Interviewer: How does a binder cover a helical surface where exposed leucines lie among small polar side chains, with arginines and tyrosines alongside? That is the problem posed by this site on the core-binding domain of the tyrosine recombinase XerD from Agrobacterium fabrum.

The target sequence is: GRDGARLESFLEMMSAERGAAANTLSSYEHDLADLREFLGRRGQSLTEAQTPDLSAYLTHLAAQGFAATSQARRLSSMRQFYRFLY

The starting binder, a nanobody numbered sequentially along its chain, is: EVQLLESGGGEVQPGGSLRLSCAASGFTVSNAVMSWYRQAPGKQREWVSTIDPEGSTYYAESVKGRFTISRDNAKNTLYLQMSSLRAEDTAVYYCAAFVLWPKGGRIIAYDIYKYWGQGTLVTVKP

Predicted complex (target, then binder):
Amino acid sequence: GRDGARLESFLEMMSAERGAAANTLSSYEHDLADLREFLGRRGQSLTEAQTPDLSAYLTHLAAQGFAATSQARRLSSMRQFYRFLY
Amino acid sequence: EVQLLESGGGEVQPGGSLRLSCAASGFTVSNAVMSWYRQAPGKQREWVSTIDPEGSTYYAESVKGRFTISRDNAKNTLYLQMSSLRAEDTAVYYCAAFVLWPKGGRIIAYDIYKYWGQGTLVTVKP
Repeated sequence: GRDGARLESFLEMMSAERGAAANTLSSYEHDLADLREFLGRRGQSLTEAQTPDLSAYLTHLAAQGFAATSQARRLSSMRQFYRFLY
Repeated sequence: EVQLLESGGGEVQPGGSLRLSCAASGFTVSNAVMSWYRQAPGKQREWVSTIDPEGSTYYAESVKGRFTISRDNAKNTLYLQMSSLRAEDTAVYYCAAFVLWPKGGRIIAYDIYKYWGQGTLVTVKP
């Protein structure tokens, strides 16, 4: 779908234009797949998500008990992806 | 510049109460996902409580019924009212914020950052 195509384009951009290493790309893919699944449960896509949907995901992340570094990585993945979409 | 400044920590007897404050600047607390975390000696930082932009509140099971998160939008300040304190509540308490920075346009774009305060120590005496 549109999310899949956008995600593939993002990963290509990060690989080709930014020189991201394979483990960095794998981390982006994993982190954004988790977000996509969460948004899907709310009936939203990555590209159609609104502020309340993203706030709900961030609330979910806060409650998950992830280490601070894992939270930071997930936020970085989200930030890079949404910058790409613009 | 974003800042989060915690205060209100101190020593308290078991069963006592404290109110922690987190003064925010550089963003509006009612537009952010605001949270409290704590870190006890030798332990990992753990989530305590969250208030979302809609005002819904969420609590870790270990504090439910004893702690209340709230905010004062006029003062741009987050609070944690702690009661029935136990020795297990001894920790450095941290304020944290997830802030969404919308960029506008036809496709919604966001910068998303997490900010941390420096922490305030709560000690519940044995």

Designer: It has to bury nonpolar surface while giving polar groups suitable partners. All the structures and binding effects here are computed, reflecting a structure prediction model's assessment of the interface, and none is measured.

Interviewer: What does P53D, in CDR2, do?

Designer: The design is predicted to bind worse, so the starting sequence remains the current lead. The proline rests against target S55, and aspartate hydrogen bonds to that serine instead. The bond may not repay the cost of partly desolvating a charge and losing proline's rigidity.

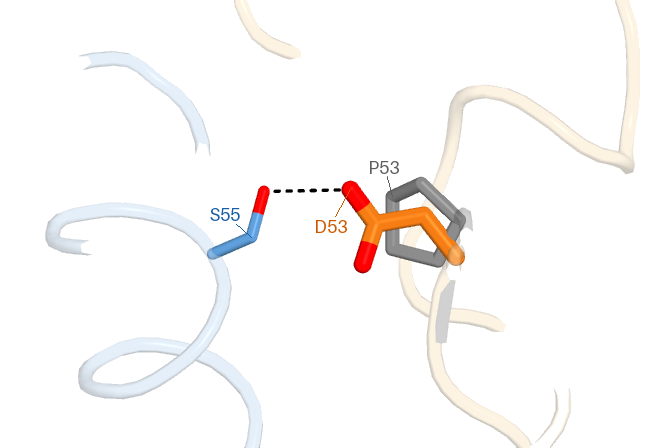
P53D beside target S55, with the old side chain in gray, the new one in orange and the target in blue. Each close-up shows one of several predicted models, with close polar atoms joined by dashes; the text follows the consensus of the predictions, so the two can differ.

Interviewer: And Y110N, in CDR3?

Designer: Predicted affinity is about the same, and the substitution is not kept. The tyrosine hydrogen bonds to target T51 and lies against T51 and L54, while asparagine finds no lasting partner. That suggests the tyrosine's contacts bring little net benefit.

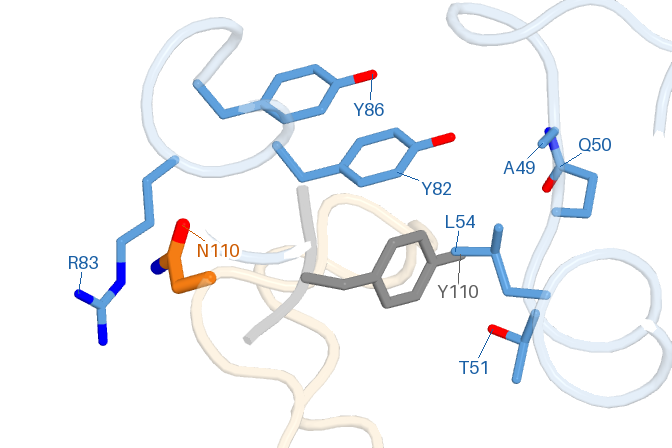
Y110N with nearby target residues, including T51, L54 and Y82.

Interviewer: What about Y110K?

Designer: Predicted affinity falls, and tyrosine stays. Lysine also gives up target T51 and L54, although binder L100 gains contact with target S55, and binder I112 with target L75. Since asparagine loses the same contacts harmlessly, the cause may be lysine itself, perhaps its positive charge at a site bearing arginines.

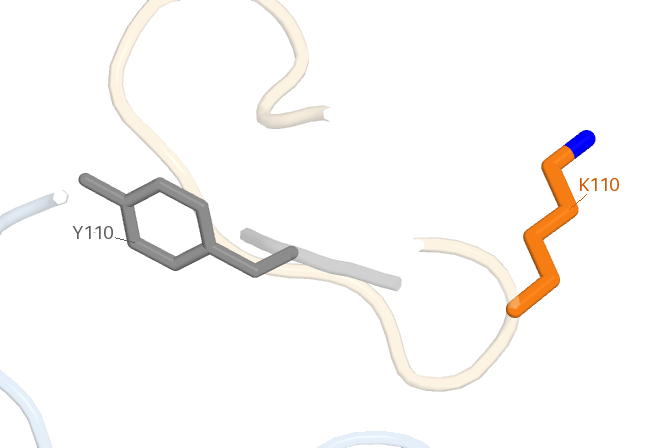
Y110K, with the old binder laid onto the new pose and no target residue near enough to draw.

Interviewer: How do L100T and Y110W fare together in CDR3?

Designer: The pair is predicted to bind worse and is dropped. In the current lead, binder L100 meets target L58, and binder Y110 meets target T51 and L54. The variant cannot be placed reliably, so its contacts are unknown. Threonine offers less nonpolar surface and tryptophan needs more room, but neither can be singled out.

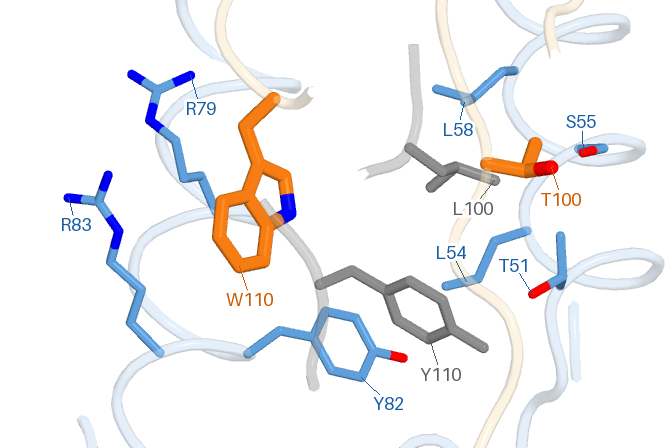
L100T and Y110W laid onto the earlier design's pose, near target T51, L54, L58 and Y82.

Interviewer: What happens with D111E in the same loop?

Designer: Predicted binding is essentially unchanged, so aspartate stays. Either acid forms a salt bridge with target R83, and the variant adds a contact between binder I112 and target L75. The flexible arginine seems able to accommodate both lengths.

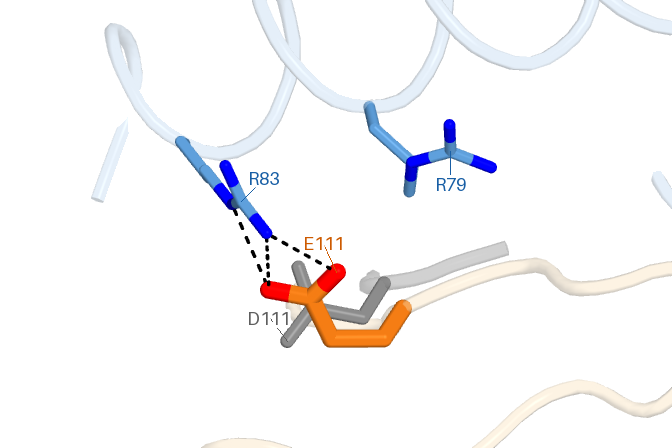
D111E beside target R79 and R83.

Interviewer: And F98I, near the start of CDR3?

Designer: Predicted affinity holds about level, and the current lead is unchanged. Phenylalanine spans target L58, A62 and L75, whereas isoleucine reaches only L58. The contacts don't explain why that loss is tolerated.

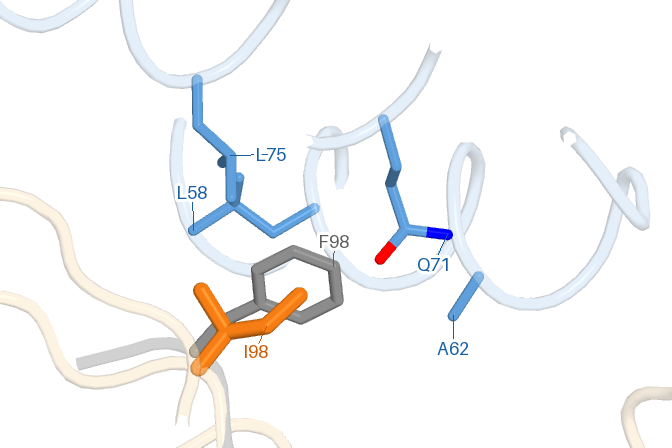
F98I among target L58, A62, Q71 and L75.

Interviewer: What comes of combining I108Y and K114N, both in CDR3?

Designer: This design is predicted to bind better and becomes the current lead. Isoleucine only grazes target A49, Q50 and Y82, while tyrosine settles against T47 and L85. Asparagine keeps lysine's contact with target L75 but loses its hydrogen bond to Q71. Binder F98, L100 and Y110 also gain contacts with target Q71, S55 and Y82, respectively. Broader aromatic packing or removal of a positive charge could each help, and their shares cannot be separated.

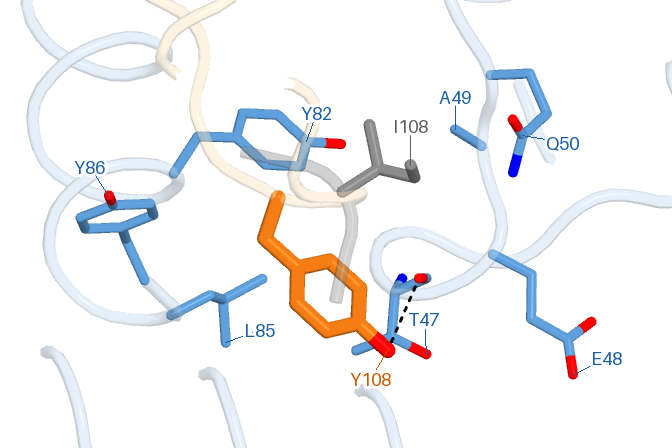
I108Y with surrounding target residues, including T47, Y82, L85 and Y86.

Interviewer: What does L100I do on that background?

Designer: Predicted affinity rises, and the substitution joins the current lead. Leucine here touches target L54, S55 and L58. Isoleucine keeps those and adds T51, although binder F98 loses target Q71. The two side chains are equal in size, so the gain probably comes from shape, with branching nearer the backbone suiting this helix face.

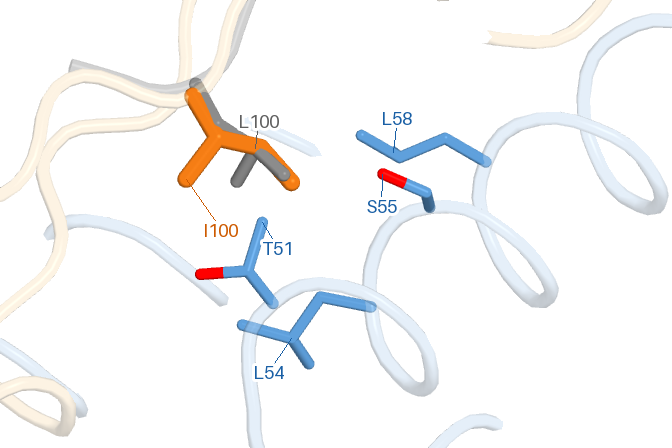
L100I against target T51, L54, S55 and L58.

Interviewer: How about Y110H?

Designer: It is predicted to bind far worse and is set aside. In the current lead, the tyrosine hydrogen bonds to the backbone of target A49 and leans on Q50, L54 and Y82. Histidine holds no stable contact, and the nanobody shifts. Binder W101 now meets target T51 and P52, and binder G105 makes a backbone hydrogen bond with T51. Meanwhile binder V33 leaves target L58 and T59, and framework Y37 loses its hydrogen bond to the backbone of target A62. That rearrangement may matter more than the missing tyrosine.

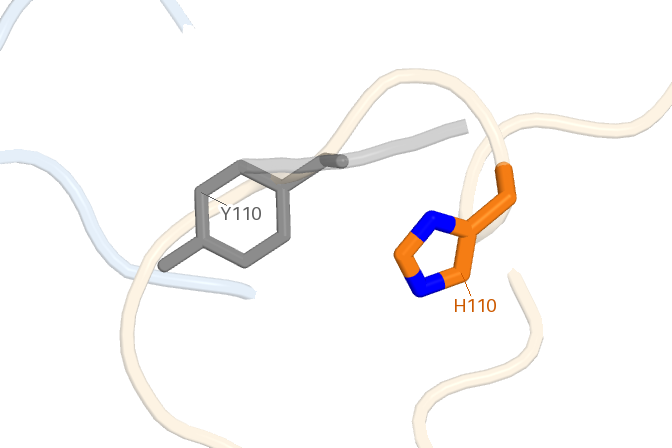
Y110H, with the old binder superimposed on the new pose and no target residue within drawing range.

Interviewer: What is the result of F98L?

Designer: Predicted affinity falls, so phenylalanine stays. Leucine retains target L58 and L75 but not A62. Binder D52 gains contact with target T59, while binder Y37 loses its bond to target A62 and binder I112 leaves target L75. Isoleucine covers less at no apparent cost in the earlier background, so these indirect losses are a likelier cause than size alone.

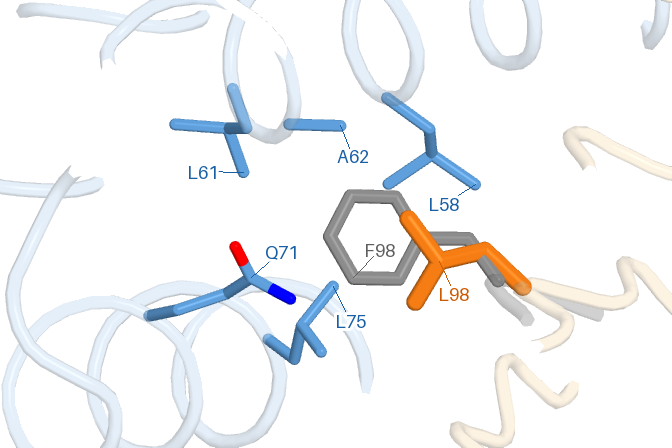
F98L among target L58, L61, A62, Q71 and L75.

Interviewer: And N114W?

Designer: That design is predicted to bind worse, and asparagine is retained. Asparagine touches only target L75, whereas tryptophan spreads over A68, Q71, A72 and L75, and binder K103 gains target Y86. However, binder Y37 and F98 both lose their hold on target A62. The bulky ring may win its own contacts at its neighbours' expense.

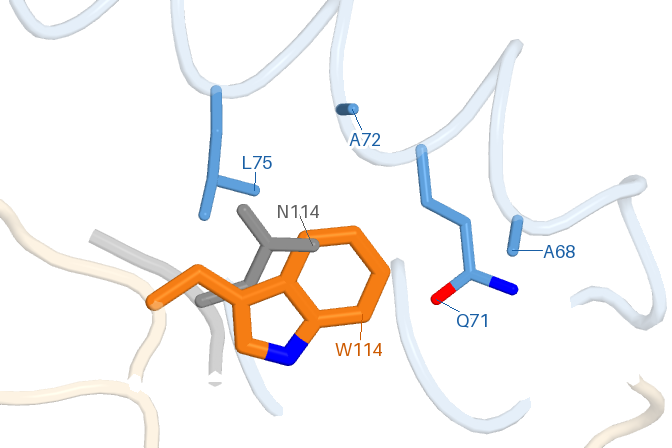
N114W beside target A68, Q71, A72 and L75.

Interviewer: Where does Y110M come out?

Designer: About level in predicted affinity, so it is not adopted. Methionine keeps target L54 but gives up Q50, Y82 and the bond to A49. The backbone of binder A109 gains a hydrogen bond to target Y86, while binder I100 loses target S55. Again the tyrosine looks dispensable.

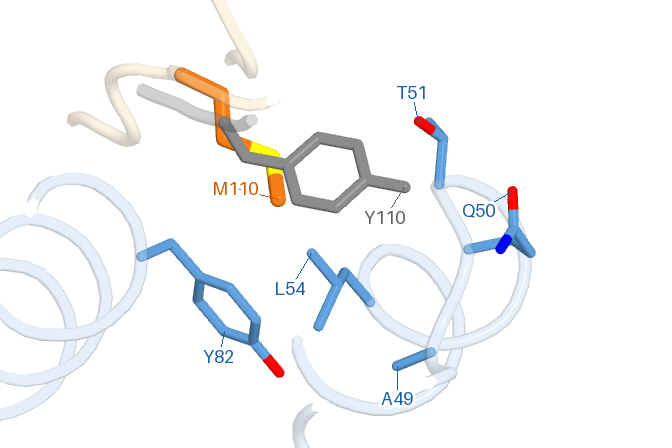
Y110M near target A49, Q50, T51, L54 and Y82.

Interviewer: And Y110A?

Designer: Predicted affinity rises, making this the current lead. Alanine merely brushes target Y82 and lacks the tyrosine's contacts with A49, Q50 and L54. Elsewhere, binder F98 gains target L61 and binder I100 loses target S55. The contacts alone don't explain the gain, though a small side chain may let the loop settle more comfortably.

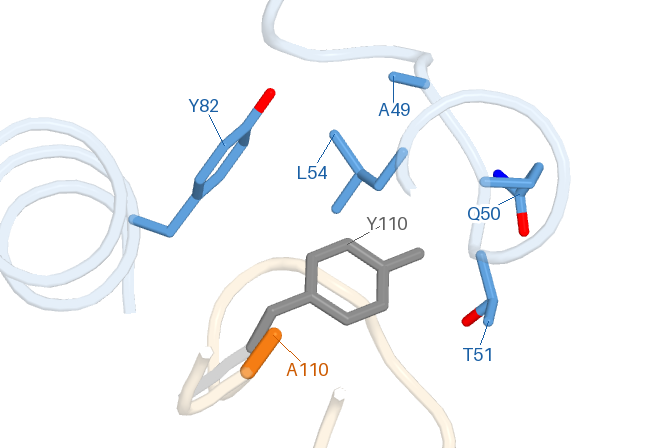
Y110A near target A49, Q50, T51, L54 and Y82.

Interviewer: What about V33L in CDR1, together with N114L?

Designer: The pair is predicted to bind far worse, and neither is kept. Valine touches target S55, L58 and T59, and its replacement loses S55. At binder position 114, leucine meets target L75 just as asparagine does. Binder I112 gains target L54, but binder Y37, P53 and F98 lose their links to target A62, S55 and L61, respectively. Added bulk may disturb a close fit, though either substitution could be responsible.

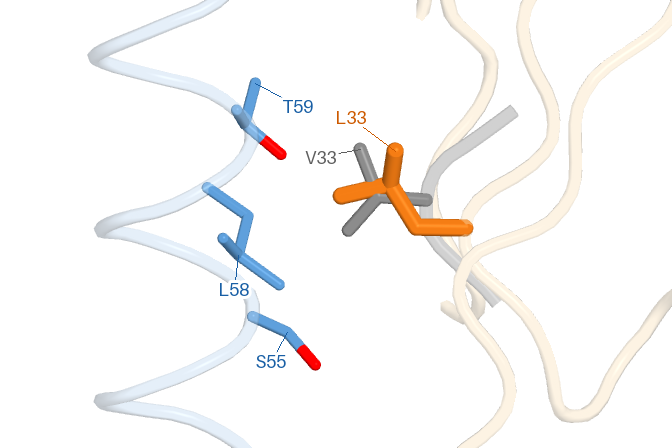
V33L against target S55, L58 and T59.

Interviewer: How does the design with D52E in CDR2 and I107V in CDR3 do?

Designer: Predicted affinity falls sharply, and the current lead stands. Aspartate hardly reaches target T59, while glutamate hydrogen bonds to it. Isoleucine sits against target A49, Q50, L54 and Y82, and valine trades A49 for T51. Binder I112 gains target L54, but binder V33 loses target T59, binder P53 loses target S55, and the salt bridge from binder D111 to target R83 breaks. Those losses plausibly outweigh the new bond, but cannot be assigned to either substitution.

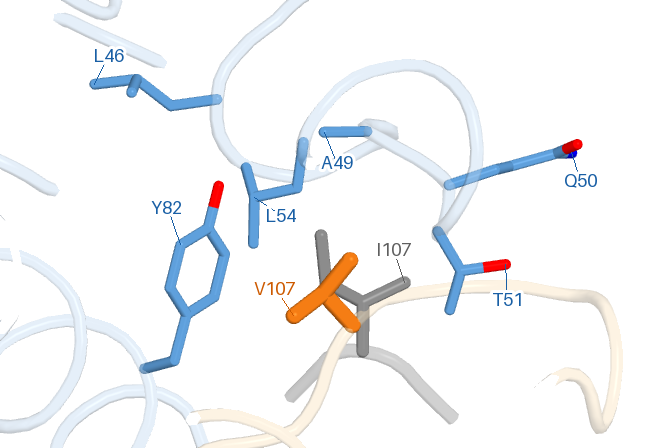
I107V among target L46, A49, Q50, T51, L54 and Y82.

Interviewer: What does Y113W do in CDR3?

Designer: It is predicted to bind much worse, so tyrosine stays. Tyrosine lies along target R79 and hydrogen bonds to R83, whereas tryptophan only skims R79. Binder R106 and A109 pick up target Y86 and R79, respectively, but binder V33, Y37 and F98 lose target L58, A62 and L61. Tyrosine's ring and hydroxyl seem to suit the arginine pair in a way the larger indole cannot.

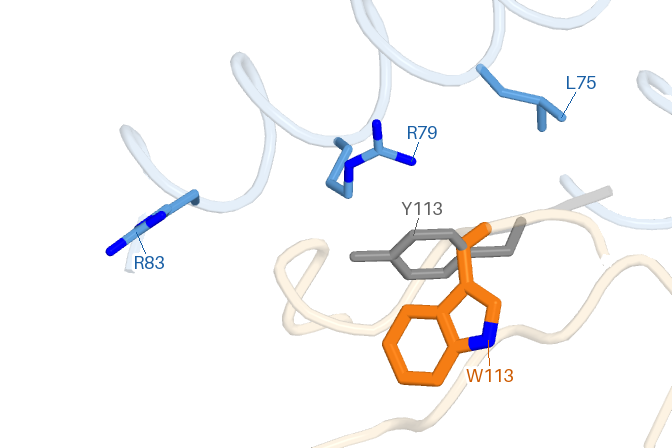
Y113W beside target L75, R79 and R83.

Interviewer: Which design is best overall?

Designer: The one carrying L100I, I108Y, Y110A and K114N. It is predicted to bind far better than the start, and its interface is modelled with confidence.

Its sequence is: EVQLLESGGGEVQPGGSLRLSCAASGFTVSNAVMSWYRQAPGKQREWVSTIDPEGSTYYAESVKGRFTISRDNAKNTLYLQMSSLRAEDTAVYYCAAFVIWPKGGRIYAADIYNYWGQGTLVTVKP

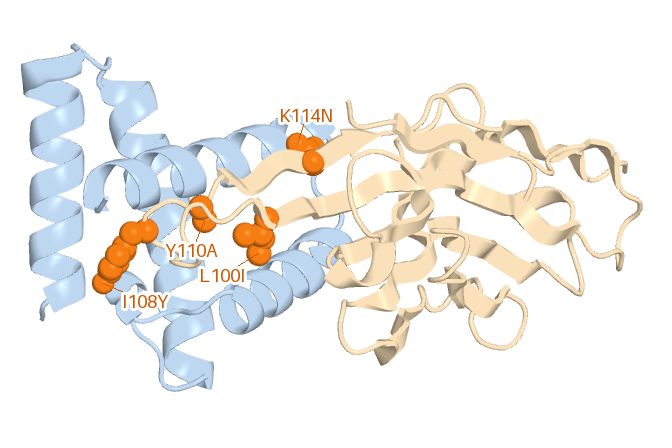
The whole final complex, with the target in pale blue, the binder in pale orange and the side chains that differ from the start as orange spheres.

Interviewer: So what does this target want from a binder?

Designer: The predictions favor a closely fitted nonpolar centre, with binder F98, I100 and I112 gathered around target L58 and extending to L54, L75 and M78. Beside it, binder I107 covers target L54 and Y82, while binder Y108 lies against target T47, L85 and Y86 and hydrogen bonds to the T47 backbone. For the target's R79 and R83, they favor tyrosine at binder position 113 and accept either acid at 111.

On the binder's other flank, they favor keeping compact V33 and P53, along with the framework aromatics Y37, W47 and Y58. The bond from Y37 to the backbone of target A62 disappears in several designs predicted to bind worse.

Alanine is preferred at binder position 110, where lysine and histidine are best avoided. The predictions also disfavor aspartate at 53, leucine at 98 and tryptophan at 113 or 114. Above all, they favor substitutions that preserve the wider fit, since an extra local contact often comes with losses elsewhere.